Redesigning a minibinder against ATP synthase subunit delta

The target was ATP synthase subunit delta from an unclassified member of the Elusimicrobiota.

Target sequence: MKDIFTGRHYARSFFSVLDKQMDSTGEVFAGLSEIVNNSPEMNKFLAHPLFSREEKKAALFKSIKGKIPPEVAECVGILIEKRKTLLIPDILAELRRLVKEKQGVGQVFVESSYELSEKEKKQLEGKLSAFTGKKTEVVYSVKKELIGGLIIKIGGAIMDNSLKTKINNLKEQLS

Starting binder sequence: NSDEKLAKENPKLFVALLGVAFEVISEFRKNGSKNGLSEEEAVRKALREELEALGVEDIEEAIEAVMSFLKKLQ

Predicted structure:
Amino acid sequence: MKDIFTGRHYARSFFSVLDKQMDSTGEVFAGLSEIVNNSPEMNKFLAHPLFSREEKKAALFKSIKGKIPPEVAECVGILIEKRKTLLIPDILAELRRLVKEKQGVGQVFVESSYELSEKEKKQLEGKLSAFTGKKTEVVYSVKKELIGGLIIKIGGAIMDNSLKTKINNLKEQLS
Amino acid sequence: NSDEKLAKENPKLFVALLGVAFEVISEFRKNGSKNGLSEEEAVRKALREELEALGVEDIEEAIEAVMSFLKKLQ
């Protein structure tokens, strides 16, 4: 339990630095997590005093396939230096949660009884970006069975009451 | 003993071979046996293939050095 809280700290720090590379970061950490979970020998090797930080990185990256971005490699090097490589599965789990959280806030599904004009779409997207503080990915669909108005759904993420209220006000403004 | 010799005389090679071994161990434990090979047999096969690709002369000596080191880690 104590190690899972420490892993969240590393994951949040890494996420703040690597957010533009999260697909490749996730792939690297998934490979590393499999090794950490399935090779006690690697875990003992990473703690072994004979080998340098760079030698440990080289063995670890050789054991996974694919190209590793330099920024991701440096984050892994920090875990090696701090002797926190056993946290890698916990770090991956938290990174995946943070990605889903960001995607949920950044993804909005708009269902309407009629196709929105370009002006209406731009206005809606502008207000959603202001509410979230981020660029939003808005997916539009038309559902003829709606009797006027809009349904706005935020994908996947937990929404606080403040955001809920702003979304409801926006729905009323556009209906 | 042979593990210490290889690790000191050619650390780059030794570390690369450990990386290959760790990859195979992880895949074996996640996905199970391939072609009926044991975990040890799968590791030895992968080490031999890597050493052949690198053109190493004393392949069996290098394999035994890595396997001996892995046993010490267990």

All structures here were modeled, and every effect on binding was predicted rather than measured.

According to the prediction, Glu23Gln made the binder far better at holding the target. Glu23 had rested against target Ser63 and formed a salt bridge with target Lys65. Glutamine, similar in size but uncharged, kept only the Ser63 contact, while binder Ser26 gained a hydrogen bond to target Asn38. That bond may have helped, although the contacts did not fully explain so large a gain. This variant became the working design.

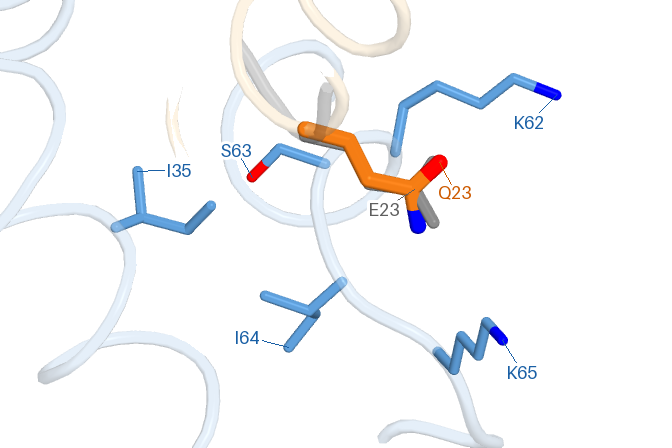
Glu23Gln near target Ser63 and Lys65, with the old side chain in gray, the new one in orange and target residues in blue. In every panel, a dashed line is a polar contact in that particular model; the description keeps to bonds found in a majority of the models.

With Leu18Tyr + Arg29Leu + Glu50Asp, predicted binding went down sharply. Leu18 had lain against target Phe45, Arg29 had bonded to the target's Asn38 backbone and paired with its Glu41, and Glu50 had paired with target Lys62. The variant could not be placed reliably, so the cause was uncertain, though leucine could supply neither of arginine's polar interactions. The mutations were dropped.

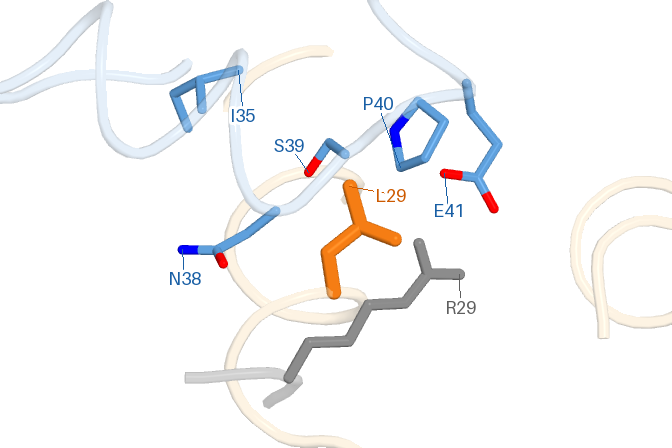
Arg29Leu, superimposed on the working design's pose, near target Asn38 and Glu41.

Owing to Ala7Leu + Ala16Gln + Gln74Tyr, the modeled complex weakened. Each position kept its target neighbor: residue 7 met Phe51, residue 16 grazed Lys62 and residue 74 met Glu41. Elsewhere, binder Ser26 lost its hydrogen bond to target Asn38, again suggesting that this bond mattered. No single mutation could be blamed, and none was kept.

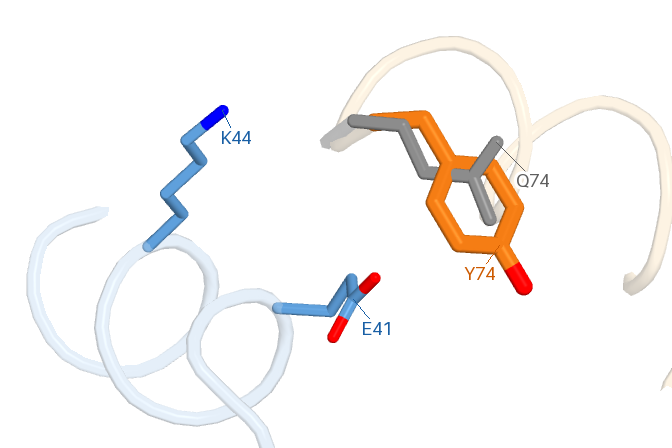
Gln74Tyr beside target Glu41 and Lys44.

In the Phe14Trp + Val15Phe + Lys30Gln variant, the binder's predicted hold on the target was much weaker. Phe14 and Val15 had both touched target Phe51, and Lys30 had formed a salt bridge with target Glu34. No dependable bound arrangement emerged. Two enlarged side chains may have crowded the same target ring, and the lost charge may have added to the cost. The working design stood.

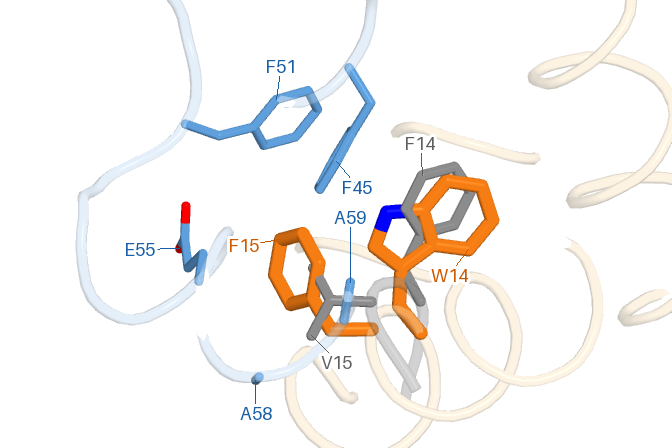
Phe14Trp and Val15Phe with target Phe45, Phe51 and Glu55.

According to the model, Phe22Trp + Gln23Met + Glu50Lys made the binder far worse at holding the target. Phe22 had nestled among target Glu41, Met42 and Phe45, with Gln23 against target Ser63. The new contacts could not be established. Tryptophan was possibly too bulky for that site, and lysine at position 50 might have repelled target Lys62, which glutamate had attracted. The variant was discarded.

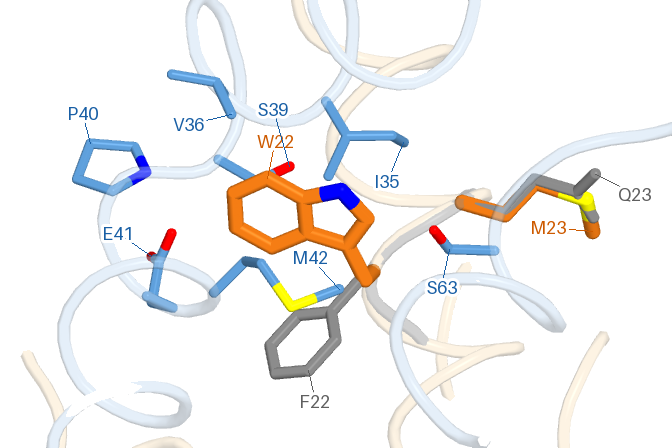
Phe22Trp and Gln23Met, overlaid on the working design's pose, near target Glu41, Met42 and Ser63.

Computed binding fell steeply with Val20Trp + Lys30Gln + Leu70Lys. Val20 had sat against target Lys62, which the larger tryptophan only brushed. Gln30 gave up the salt bridge to target Glu34, and Lys70 lost leucine's faint contact with target Glu41. Binder Phe22 also came away from target Phe45, and binder Glu50 stopped pairing with target Lys62. These wider losses suggested that the binder had shifted on the target, and the mutations were set aside.

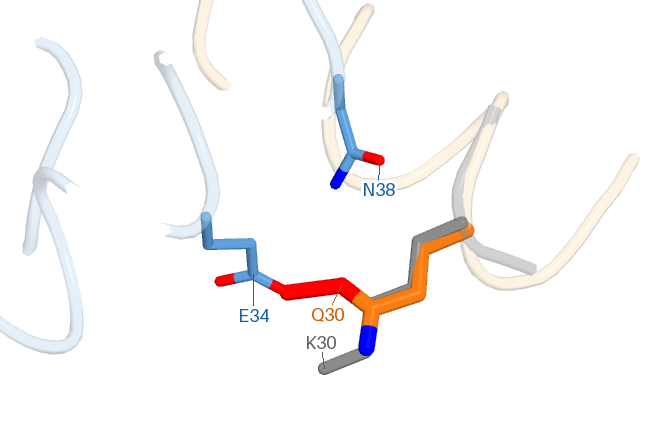
Lys30Gln beside target Glu34 and Asn38.

Owing to Val15Lys + Arg29Thr + Glu50Gln, the predicted complex weakened greatly. Val15 had touched target Phe51 and Glu55, while Arg29 and Glu50 had made salt bridges to target Glu41 and Lys62. The model found no convincing placement. A charge beside the target's aromatic ring was one plausible cause, and threonine's inability to replace arginine's reach and charge was another. The working design was retained.

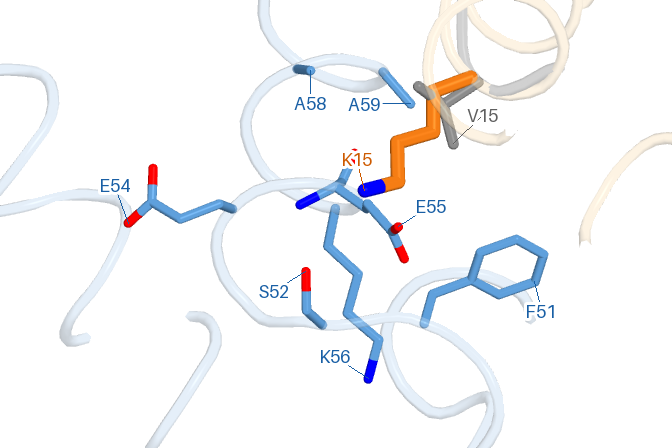
Val15Lys, superimposed on the working design's pose, near target Phe51, Glu55, Ala58 and Ala59.

In the Phe69Leu + Leu73Val + Gln74Glu variant, the computed hold was far weaker. At the binder's C-terminal end, Phe69 had contacted target Phe45, His48 and Phe51, Leu73 had contacted target Glu41, Lys44 and Phe45, and Gln74 had leaned on that same glutamate. The new geometry was unresolved, but smaller side chains probably covered the aromatic patch less well, and Glu74 may have repelled target Glu41. These mutations were also dropped.

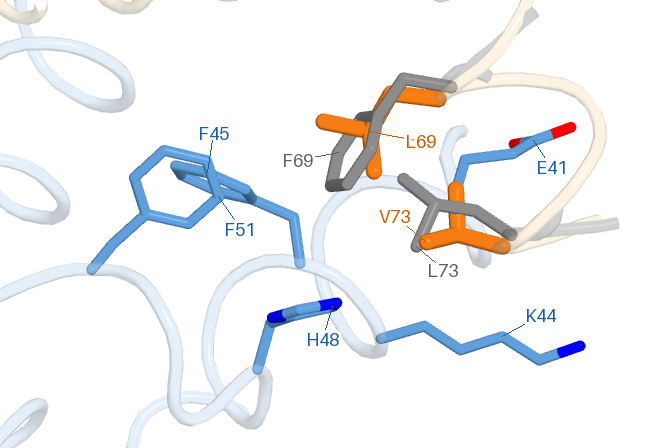
Phe69Leu and Leu73Val with target Lys44, Phe45, His48 and Phe51.

By the prediction, Ser2Ala + Ala16Ser + Ser26Asn made the binder better at holding the target. Before and after, residue 2 had no lasting target contact and residue 16 only grazed target Lys62. Asn26 kept the hydrogen bond to target Asn38 and also reached target Ile35. Its longer polar side chain was the likeliest source of the gain, though it was not tested alone. All three mutations entered the working design.

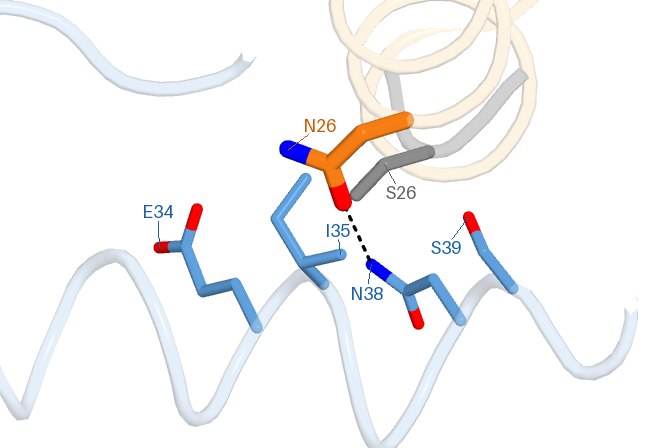
Ser26Asn beside target Ile35 and Asn38.

With Val15Ile, predicted binding stayed about where it was. In the working design, Val15 touched target Phe51, Glu55, Ala58 and Ala59. Isoleucine, one carbon larger, kept these neighbors and added target Phe45. The site apparently had room for it, but the extra contact brought no clear benefit, so valine stayed.

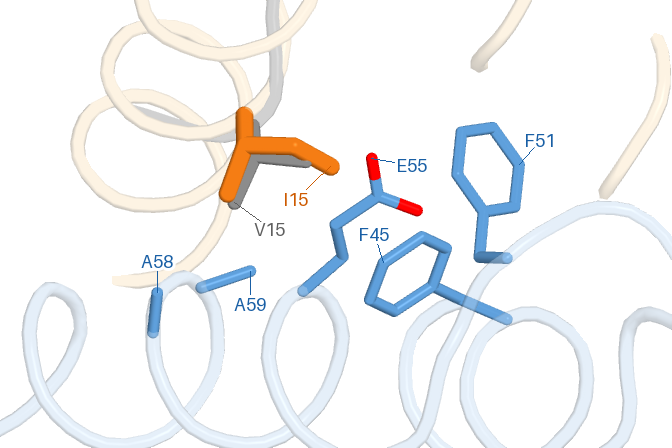
Val15Ile among target Phe45, Phe51, Glu55, Ala58 and Ala59.

As a result of Phe22Leu + Arg29His + Lys30Tyr, the modeled complex weakened severely. The mutations removed the ring that had lain against target Met42 and Phe45, along with the positive side chains paired with target Glu41 and Glu34. Without a trustworthy structure, the costs of lost packing and lost charge could not be separated. The variant was not carried forward.

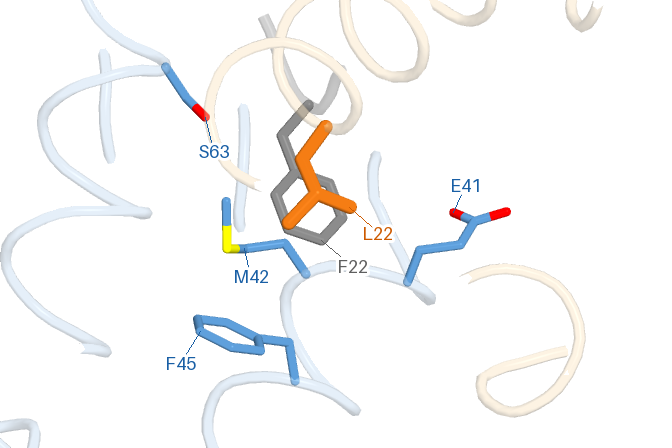
Phe22Leu near target Glu41, Met42 and Phe45.

In the Ala7Met + Val15Ile + Ile25Met variant, the binder's predicted hold was stronger. Met7 touched target Phe51 as alanine had, and Ile15 again reached target Phe45. Whereas Ile25 had only skimmed target Ser39, Met25 lay against target Glu41, to which binder Gln74 gained a hydrogen bond. Because Val15Ile alone had changed little, the long, flexible methionines probably contributed, singly or in combination. This variant became the working design.

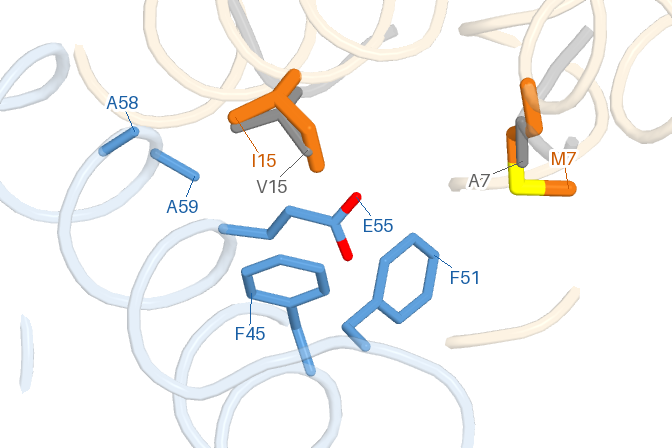
Ala7Met and Val15Ile with target Phe45, Phe51 and Glu55.

According to the prediction, Gln23Asn left the binder about as good at holding the target. The shorter amide preserved the contact with target Ser63 and added a hydrogen bond to its backbone. Either neutral amide seemed to suit the position, and the extra bond gave no clear advantage. Gln23 was kept.

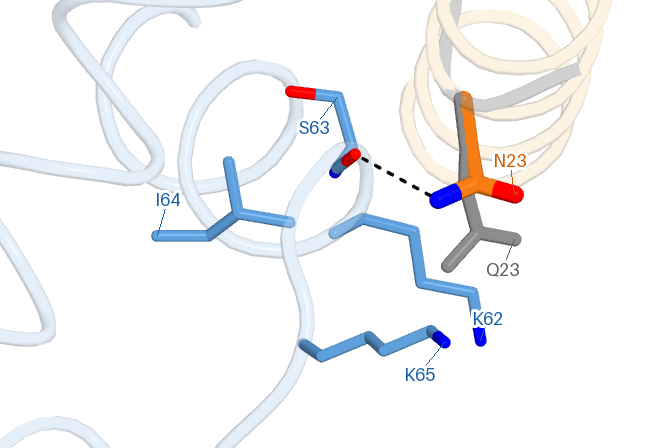
Gln23Asn beside target Lys62, Ser63 and Lys65.

Expected binding dropped sharply with Ile15Val + Phe22Gly + Gln74Trp. No reliable complex was obtained. Valine had already served at position 15 without reaching target Phe45, so suspicion fell on the other mutations. Glycine removed the ring that had met target Met42 and Phe45 and may have loosened the binder's helix, while tryptophan replaced the amide bonded to target Glu41. The variant was discarded.

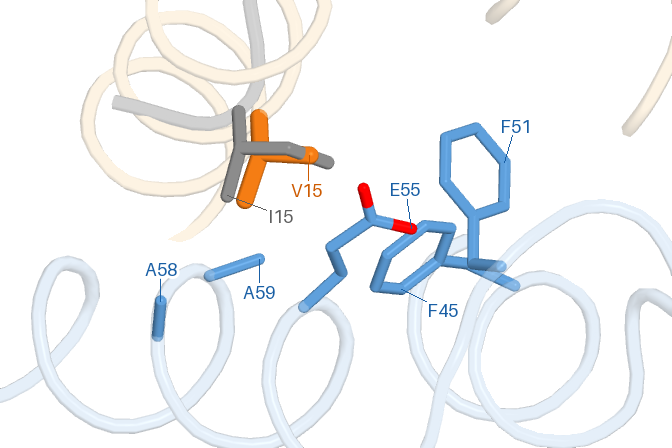
Ile15Val among target Phe45, Phe51, Ala58 and Ala59.

With Glu50Gln, the modeled complex remained about as strong as before. The salt bridge to target Lys62 gave way to a glancing contact, which suggested that this charge pair contributed little. The earlier loss with Val15Lys + Arg29Thr + Glu50Gln therefore more likely arose at position 15 or 29. The working design kept Glu50.

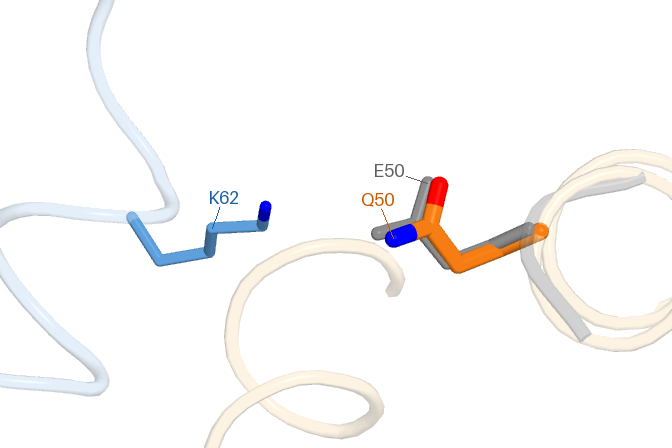
Glu50Gln beside target Lys62.

The best design overall carried Ser2Ala + Ala7Met + Val15Ile + Ala16Ser + Glu23Gln + Ile25Met + Ser26Asn. It was predicted to bind far better than the starting binder, and its interface was modeled with confidence.

Final binder sequence: NADEKLMKENPKLFISLLGVAFQVMNEFRKNGSKNGLSEEEAVRKALREELEALGVEDIEEAIEAVMSFLKKLQ

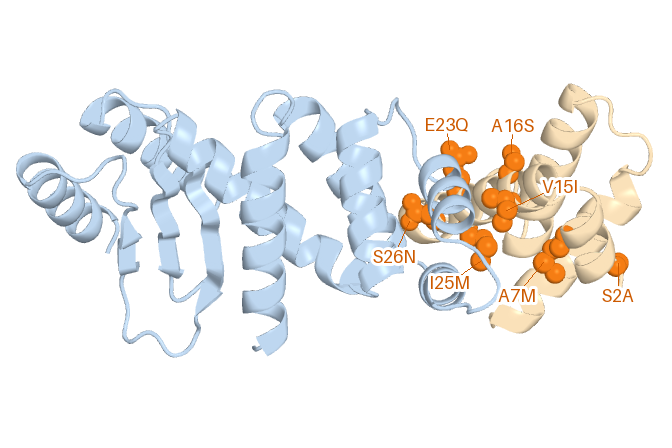
The whole final complex, with the target in pale blue, the binder in pale orange and side chains changed from the start as orange spheres.

The predictions favored a binder that covered target Phe45 and Phe51 with nonpolar side chains: Phe14, valine or isoleucine at 15, Leu18 and Phe22 from the second helix, joined by Met7, Phe69 and Leu73. Beside this patch, they favored a neutral amide at binder position 23 against target Ser63, Asn26 bonded to target Asn38, and Met25 and Gln74 against target Glu41. The positive binder residues Arg29 and Lys30 matched target Glu41 and Glu34, whereas the negative charge at binder position 50 appeared dispensable.

The changes to avoid were less certain, because every predicted loss came from combined mutations. The models disfavored variants that replaced binder Phe22, put a charge or an aromatic ring at 15, enlarged 14, 18 or 20, shrank 69 and 73, removed the positive charge at 29 or 30, or placed an aromatic or acidic residue at 74.